The target is a DUF7344 domain-containing protein from the Halobacteriales, an order of salt-loving archaea; the sequence may represent just one domain. The site combines helical surface, rich in acidic side chains, with a neighbouring loop. The binder is a 121-residue nanobody, numbered sequentially rather than by an antibody scheme.

Target: MSQDQNRGSVSPPNVSEKDVLPIDSESESLDAILRALSDHRRRCICHYLAQSDEAMTVDELAELLAASMTAKTRAVLTSAEIEKTRAELLQMHLPKLTEVGIVAHDADEGVVRLADSPGVEECLRAATSVDLQ

Starting nanobody: QVQLQESGGGLVQPGGSLRLSCAASGRTISTDDVSWFRQAPGKEREFVAVAETRLLPPFYADSVQGRFTVSRDDAKNTVYLQMNSLKPEDTAVYYCAIYLGYSSGPKFGYWGQGTQVTVSS

Modelled complex:
């Protein structure tokens, strides 16, 4: 979007390109990120990965997500509850998060990590700030 | 080589308080989930509470919720169970154990020897 220049009439100050949000490939990428993060479960996944600093196994992530969704802890969850969550992670959540570049999933090693992207980091920081209120 | 040792049990009147300790040697437990269990005579061992170290809050069995509190002192490599408002039904041997995972092996290990808690009616 081109920016207005002041042409000598009494009008608002010139609108620079910095005053107008651009529409470009990064805007479309942000749309995809925000759509992926519109699901509370996927935000929980990203939150746990962010707190680890290291890659997390799918098994551990399944335990944490199952605990969050059931208001229980790993000590009392059944294998069936954890396996259900693990299946959802593998079939639904991780593919969506990987597709938009929020996480990297190494299926051979069975580990997941956050992608190293400033845009993803900022979105997650904002979402976490709201979710923890 | 890894050992958990419970202590702090004893005889107490109903309504009284005790604090149990689970001290570890041979392993740093600051990154472990440490769970408390109890077993009354003739009954199955049951979950009481867990001191969580990752991203999860402490968790309590319904029967002790609001009366028992877990805490940890990583400098002493120790987890505590503060037991308030004790009832005769709390009479049991109390054990601590470390969560090992949900997969094919045993879910808990490194069980301590236990400490007797007796709440006299």
């Amino acid at each position: 979007m081109s920016q207005d220049q002041n042409r000598g009439s009494v009008s608002p100050p010139n609108v620079s390109e910095k005053d107008v949000l651009p529409i470009d490939s990064e805007s479309e990428s942000l749309d995809a990120i925000l759509r992926a993060l519109s699901d509370h479960r996927r935000r929980c996944i990203c939150h746990y990965l962010a707190q680890s600093d290291e890659a997390m196994t799918v098994d551990e992530l399944a335990e944490l997500l199952a605990a969050s969704m059931t208001a229980k802890t790993r000590a009392v969850l059944t294998s069936a509850e954890i396996e259900k969550t693990r299946a959802e992670l593998l079939q639904m959540h991780l593919p969506k998060l990987t597709e938009v570049g929020i996480v990297a999933h190494d299926a051979d090693e069975g580990v997941v990590r956050l992608a190293d992207s400033p845009g993803v980091e900022e979105c997650l920081r904002a979402a976490t700030s709201v979710d923890l209120q | 080589q890894v050992q958990l040792q419970e202590s702090g049990g004893g005889l107490v009147q109903p309504g009284g308080s005790l604090r149990l300790s689970c001290a570890a040697s041979g392993r740093t437990i600051s990154t472990d989930d440490v769970s408390w269990f109890r077993q009354a005579p003739g009954k199955e061992r049951e979950f009481v509470a867990v001191a969580e170290t990752r991203l999860l809050p402490p968790f309590y069995a319904d029967s002790v919720q609001g009366r028992f509190t877990v805490s940890r002192d990583d400098a002493k490599n120790t987890v505590y169970l503060q037991m308030n408002s004790l009832k005769p039904e709390d009479t049991a041997v109390y054990y601590c154990a470390i969560y090992l995972g949900y997969s094919s092996g045993p879910k808990f290990g490194y069980w301590g020897q236990g400490t007797q808690v007796t709440v006299s009616s």

Every structure and binding effect here comes from computation, not measurement. Each design makes changes to the best nanobody so far, the incumbent, and is compared with it.

## Design 1: position 99

Q: In CDR3, Tyr99 hydrogen-bonds to target Glu63 and packs against it and Arg74. Would the binder bind better or worse after p.Tyr99Gln?

A: Far worse, by prediction, with no reliable pose. Glutamine can hydrogen-bond, but probably cannot replace a broad ring spanning helix and loop.

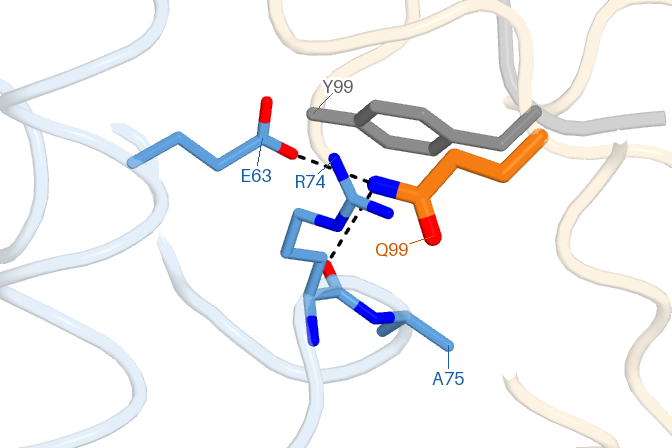
The p.Tyr99Gln change near target Glu63, Arg74 and Ala75, with the old side chain gray, the new orange and target residues blue. These views use one predicted model apiece and draw its polar contacts as dashes; the text goes by what most predictions agree on, which may be fewer bonds.

## Design 2: position 54

Q: In CDR2, Arg54 forms a salt bridge with target Glu60. How does p.Arg54Gly fare against the incumbent?

A: It is predicted to fare worse, and its placement is uncertain. Glycine removes a positive charge beside an acidic surface and may loosen the loop.

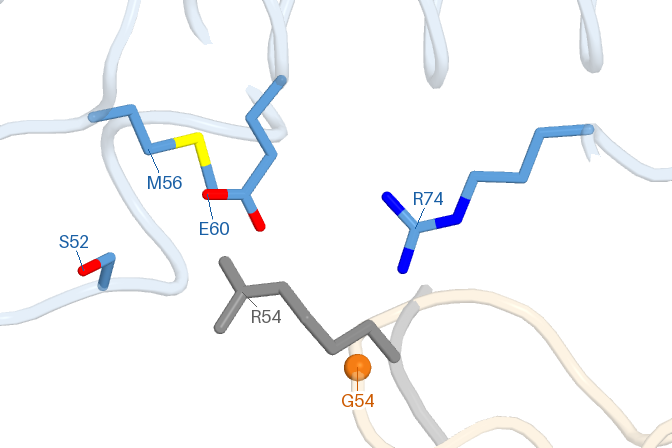
The p.Arg54Gly change near target Ser52, Met56 and Glu60.

## Design 3: position 107

Q: In CDR3, Lys107 packs on target Ala75 and hydrogen-bonds to the backbones of Ala75 and Leu77. Does p.Lys107Arg do anything to binding?

A: Yes, it strengthens predicted binding and becomes the incumbent. Arginine keeps the Leu77 bond and reaches target Ser79, plausibly because its guanidinium offers more donors. Elsewhere, binder Glu52 loses its bonds to target Thr73 and Arg74, and binder Leu56 trades target Ala67 for Arg74.

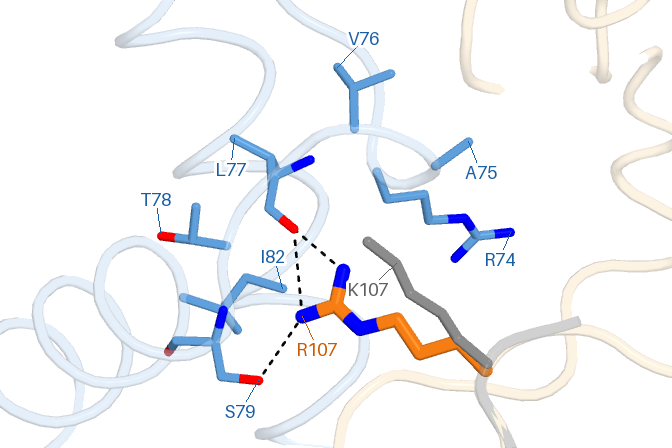
The p.Lys107Arg change near target Ala75, Leu77 and Ser79.

## Design 4: position 54

Q: Binder Arg54 now only grazes target Gln51. What is p.Arg54Lys likely to do?

A: Likely nothing to predicted binding, so the incumbent stays. Lysine packs on Gln51 and hydrogen-bonds to its backbone. Either long, positive side chain seems to serve.

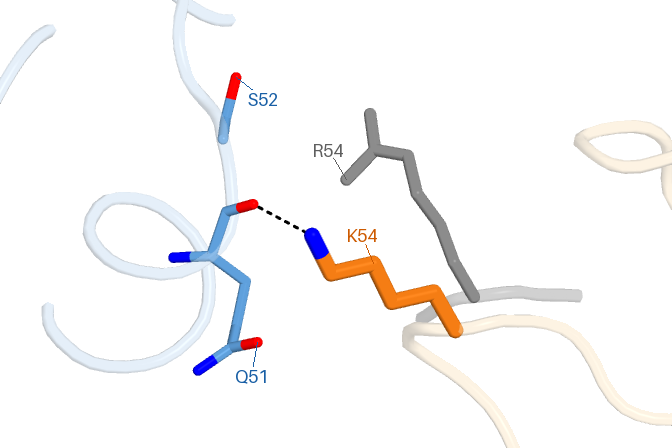
The p.Arg54Lys change near target Gln51 and Ser52.

## Design 5: position 56

Q: In CDR2, Leu56 packs on target Leu64 and Arg74. What follows from p.Leu56Val?

A: Decline, and the predicted drop is large. Valine holds no steady contact, presumably being too short. Binder Leu55, Phe59 and Arg107 each lose a contact too, and new hydrogen bonds elsewhere do not compensate.

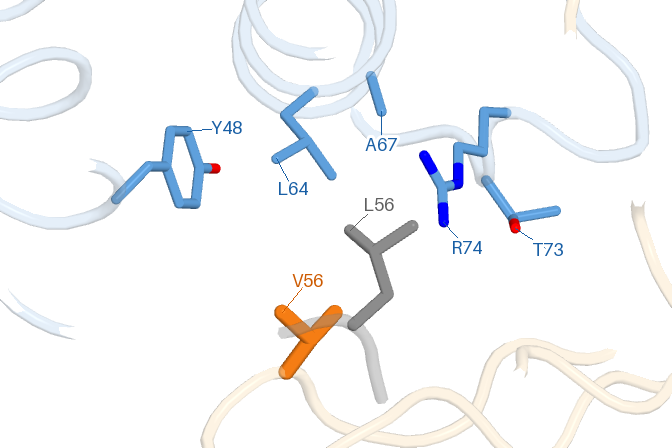
The p.Leu56Val change near target Leu64, Ala67 and Arg74.

## Design 6: positions 50, 55 and 59

Q: In CDR2, Val50 packs on target Thr73; Leu55 on Tyr48, Gln51 and Leu64; and Phe59 on Lys72, Thr73 and Val76. Is binding better or worse after p.Val50Gln/p.Leu55Val/p.Phe59Thr?

A: Much worse, the prediction says. Val55 keeps its partners, but Gln50 merely brushes target Arg74 and Thr59 retains only Thr73. Thinner hydrophobic cover over the target loop may be responsible, though no change is isolated.

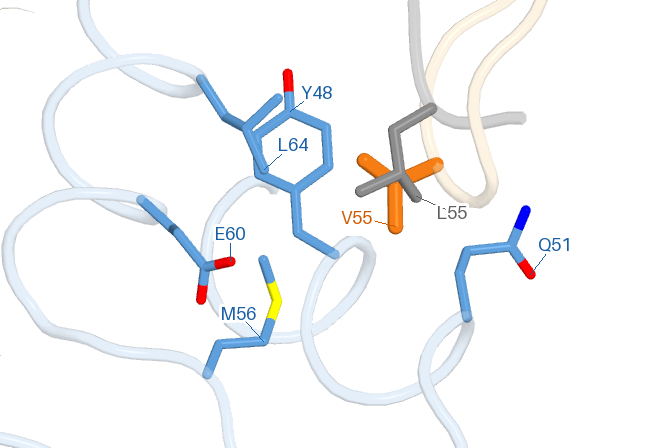
The p.Leu55Val change near target Tyr48, Gln51 and Leu64.

## Design 7: position 108

Q: In CDR3, Phe108 packs on target Ala75. Briefly, how does p.Phe108Asp compare with the incumbent?

A: It fares far worse in prediction, with no dependable pose. A carboxylate is probably a poor partner for alanine's methyl group, and the lost ring may also have supported CDR3.

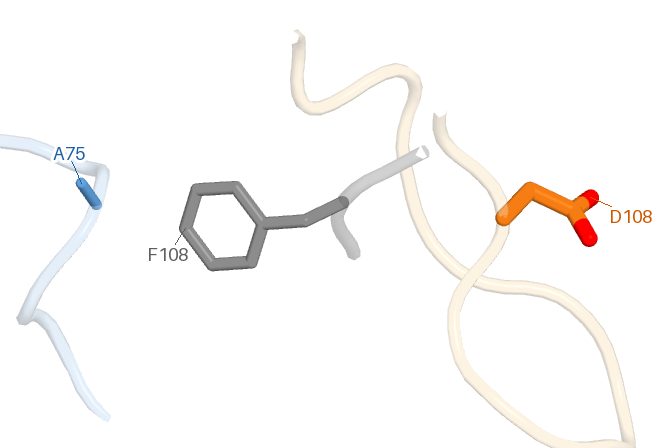
The p.Phe108Asp change, laid onto the earlier design's pose, near target Ala75.

## Design 8: position 56

Q: Binder Leu56 still rests on target Leu64 and Arg74. Does p.Leu56Ala affect binding at all?

A: Yes, it greatly weakens predicted binding. Like valine, alanine makes no lasting contact, and the same three contacts vanish elsewhere. Together they suggest that this position needs leucine's reach as well as its hydrophobicity.

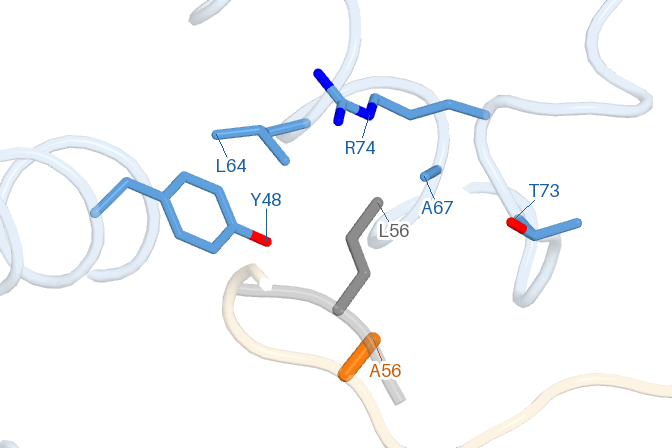
The p.Leu56Ala change near target Leu64, Ala67 and Arg74.

## Design 9: position 99

Q: Binder Tyr99 bonds to target Glu63 and now packs on Glu63, Arg74 and Ala75. What is p.Tyr99Glu likely to do?

A: Likely diminish binding severely; the prediction finds no convincing pose. Glutamate could repel Glu63, but neutral glutamine also fares badly, so the missing ring is the likelier common cause.

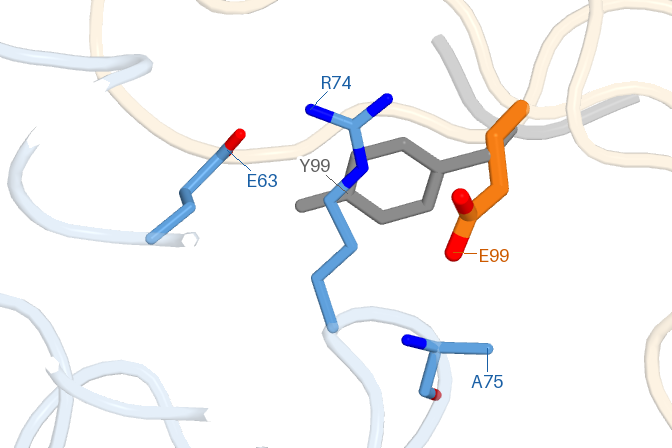
The p.Tyr99Glu change, laid onto the earlier design's pose, near target Glu63, Arg74 and Ala75.

## Design 10: positions 33, 54 and 107

Q: In CDR1, Asp33 forms a salt bridge with target Arg74. Binder Arg54 grazes Gln51, and Arg107 bonds to Ser79 and the Leu77 backbone. Which word sums up p.Asp33Glu/p.Arg54Lys/p.Arg107Lys?

A: Decline, a steep one by prediction. Glu33 keeps the bridge, Lys54 has no stable contact, and Lys107 bonds only to the target's Arg74 backbone. Undoing the earlier gain at 107 probably contributes, but may not explain the whole drop.

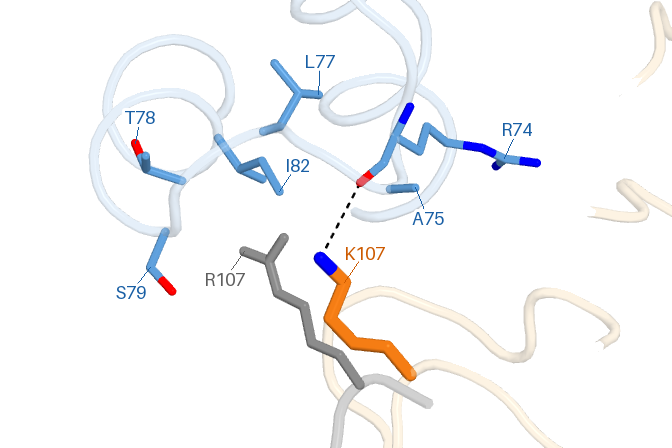
The p.Arg107Lys change near target Arg74, Leu77 and Ser79.

## Design 11: position 54

Q: With binder Arg54 only skimming target Gln51, would p.Arg54Gln bind better or worse?

A: Far worse, apparently, with no trustworthy predicted pose. So slight a contact cannot explain this. Since lysine is tolerated while glycine and glutamine are not, attraction to the acidic target may be what matters.

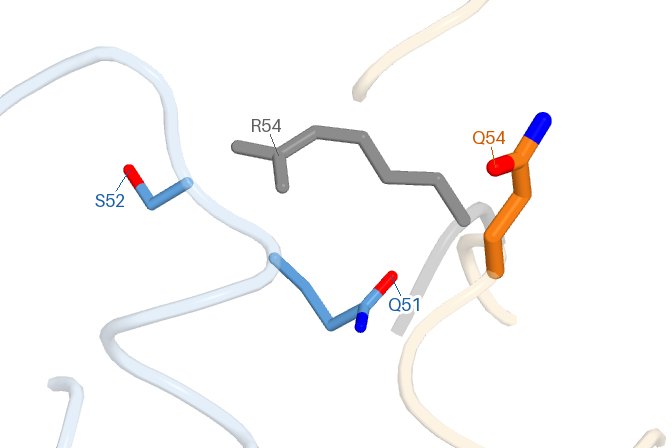
The p.Arg54Gln change near target Gln51 and Ser52.

## Design 12: position 55

Q: In CDR2, Leu55 packs on target Tyr48, Gln51 and Leu64. How does p.Leu55Tyr fare?

A: It is predicted to fare better and becomes the incumbent. Tyrosine keeps all three partners and adds target Met56, while binder Leu56 regains target Ala67. The larger ring seems to fill this mostly hydrophobic patch more completely.

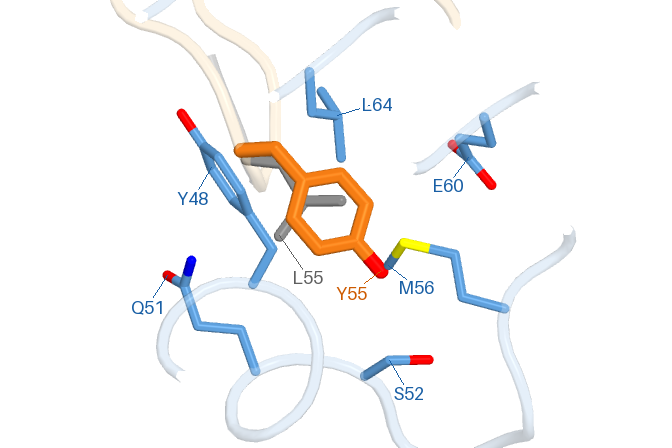
The p.Leu55Tyr change near target Tyr48, Gln51, Met56 and Leu64.

## Design 13: positions 55, 107 and 108

Q: Binder Tyr55 covers that patch, Arg107 bonds to target Leu77 and Ser79, and Phe108 packs on Ala75. Does p.Tyr55Lys/p.Arg107Gln/p.Phe108Gln alter binding?

A: Yes, it sharply weakens predicted binding, leaving no credible pose. Two rings and a guanidinium disappear together, so the blame cannot be divided.

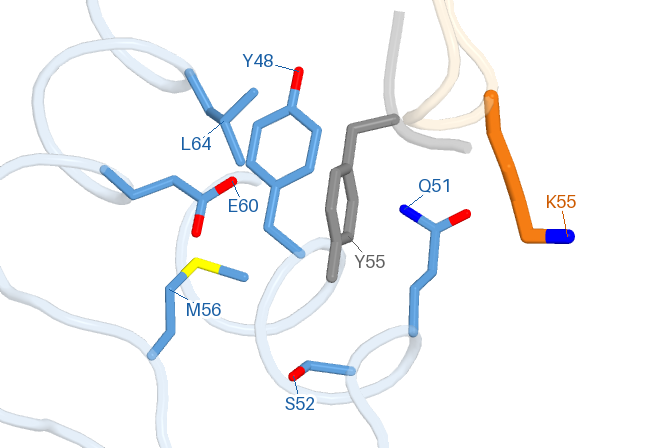
The p.Tyr55Lys change, laid onto the earlier design's pose, near target Tyr48, Gln51, Met56 and Leu64.

## Design 14: positions 31, 54 and 106

Q: Thr31 in CDR1 and Pro106 in CDR3 have no steady target contact. Binder Arg54 now bonds to the target's Gln51 backbone and forms a salt bridge with Asp53. What should p.Thr31Asn/p.Arg54Lys/p.Pro106Glu do?

A: Likely nothing; predicted binding is similar and the incumbent stays. Asn31 and Glu106 make no steady contact either. Lys54 loses the bridge but keeps the backbone bond and the charge, which may suffice.

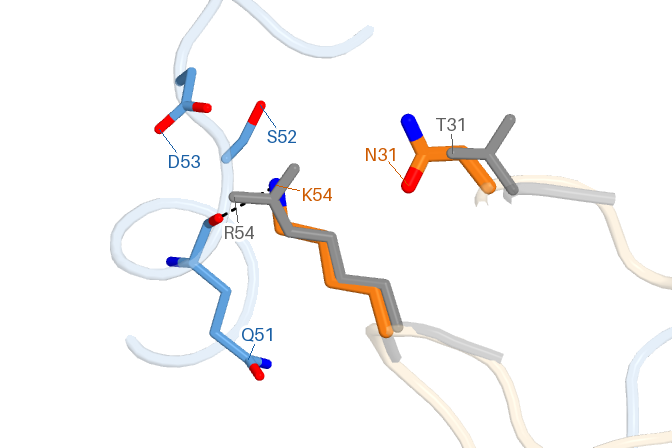
The p.Arg54Lys and p.Thr31Asn changes, with target Gln51, Ser52 and Asp53.

## Design 15: positions 33, 103 and 106

Q: Binder Asp33 pairs with target Arg74, Ser103 in CDR3 hardly reaches target Asp59, and Pro106 has no steady partner. What comes of p.Asp33Glu/p.Ser103Tyr/p.Pro106Glu?

A: Improvement, by prediction, and all three carry forward. Tyr103 packs on target Asp59, Ile82 and Arg86; Glu33 packs on Arg74 without the salt bridge; Glu106 stays free. Binder Tyr102 shifts its packing from target Asp59 and Glu63 toward Ser79, and Arg107 gains a bond to the target's Arg74 backbone. The new ring is a plausible contributor, but is not tested alone.

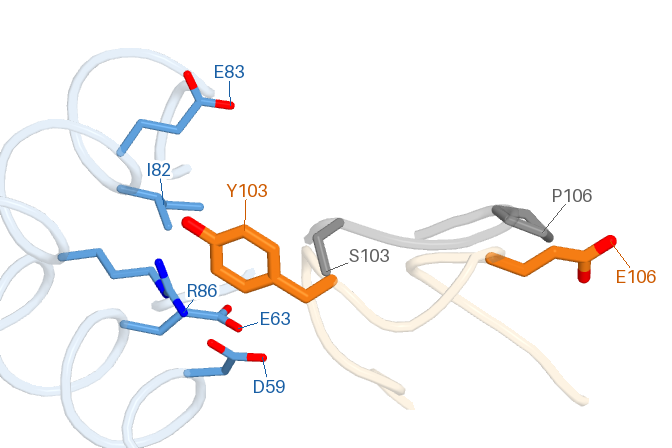
The p.Ser103Tyr and p.Pro106Glu changes, with target Asp59, Ile82 and Arg86.

## Design 16: positions 33, 99 and 102

Q: Binder Glu33 lies on target Arg74, and Tyr99 spans Glu63, Arg74 and Ala75. Tyr102 in CDR3 hydrogen-bonds to Glu63, Ser79 and Glu83 and packs on Ile82. Is p.Glu33Asp/p.Tyr99Val/p.Tyr102Leu better or worse?

A: Far worse, as modelled, with no settled pose. Losing Tyr99 fits the earlier declines, though the other changes may contribute.

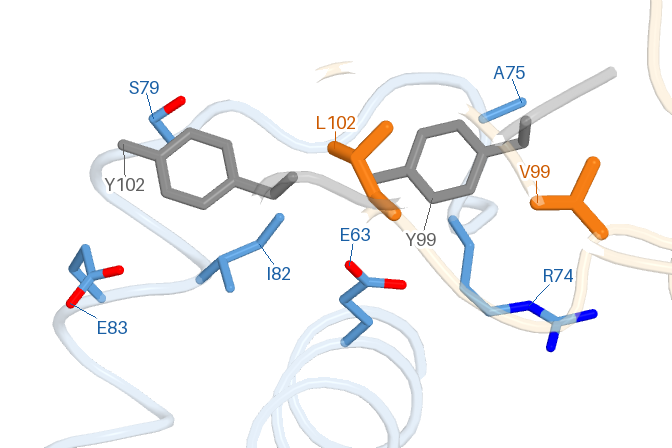
The p.Tyr102Leu and p.Tyr99Val changes near target Glu63, Arg74, Ile82 and Glu83.

## Design 17: position 102

Q: Binder Tyr102 bonds to target Glu63 through its own backbone, and also contacts Ser79, Ile82 and Glu83. How does p.Tyr102Thr fare?

A: Worse, according to prediction. Threonine keeps the backbone bond and Ile82 packing and adds a bond to Glu63, but loses Ser79 and Glu83, probably for lack of reach. Binder Tyr99 and Tyr103 each lose a contact, although Glu33 gains a salt bridge with target Arg74.

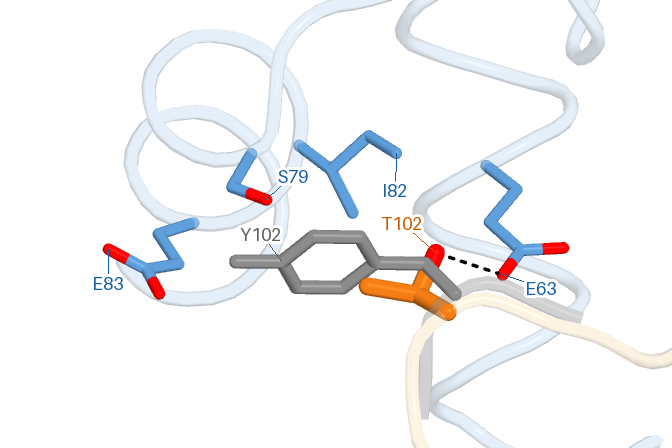
The p.Tyr102Thr change near target Glu63, Ser79, Ile82 and Glu83.

## What the target wants

The best overall is design 15, carrying p.Asp33Glu/p.Leu55Tyr/p.Ser103Tyr/p.Pro106Glu/p.Lys107Arg. It has a confidently modelled interface and is predicted to bind far better than the start.

Final nanobody: QVQLQESGGGLVQPGGSLRLSCAASGRTISTDEVSWFRQAPGKEREFVAVAETRYLPPFYADSVQGRFTVSRDDAKNTVYLQMNSLKPEDTAVYYCAIYLGYYSGERFGYWGQGTQVTVSS

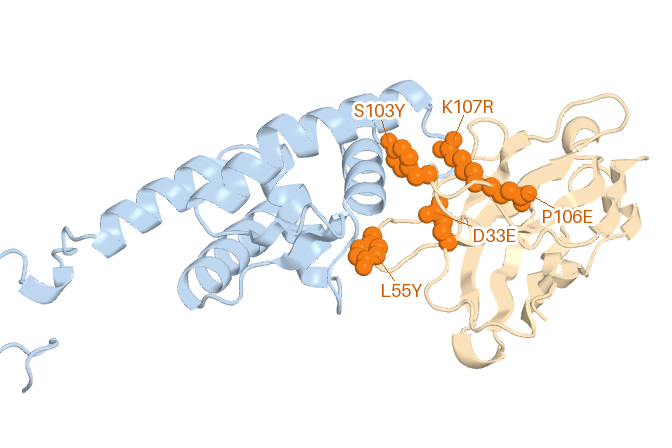
The final complex, with the target pale blue, the binder pale orange and side chains that differ from the start as orange spheres.

The predictions favor large side chains on the target's helices. In CDR2, Tyr55 and Leu56 cover the patch around target Tyr48, Met56 and Leu64. In CDR3, Tyr99 links target Glu63 to the loop, Tyr102 reaches Ser79 and Glu83, and Tyr103, with less direct evidence, covers Ile82 and Arg86.

Along the target loop from Lys72 to Leu77, the favored design packs binder Glu33, Phe47, Val50, Phe59 and Phe108, while Arg107 hydrogen-bonds to the backbone. Binder position 54 appears to need a positive charge, arginine or lysine; positions 31 and 106 seem tolerant.

The predictions argue against shortening binder Leu56, removing the rings at 99, 102 or 108, and neutralizing position 54.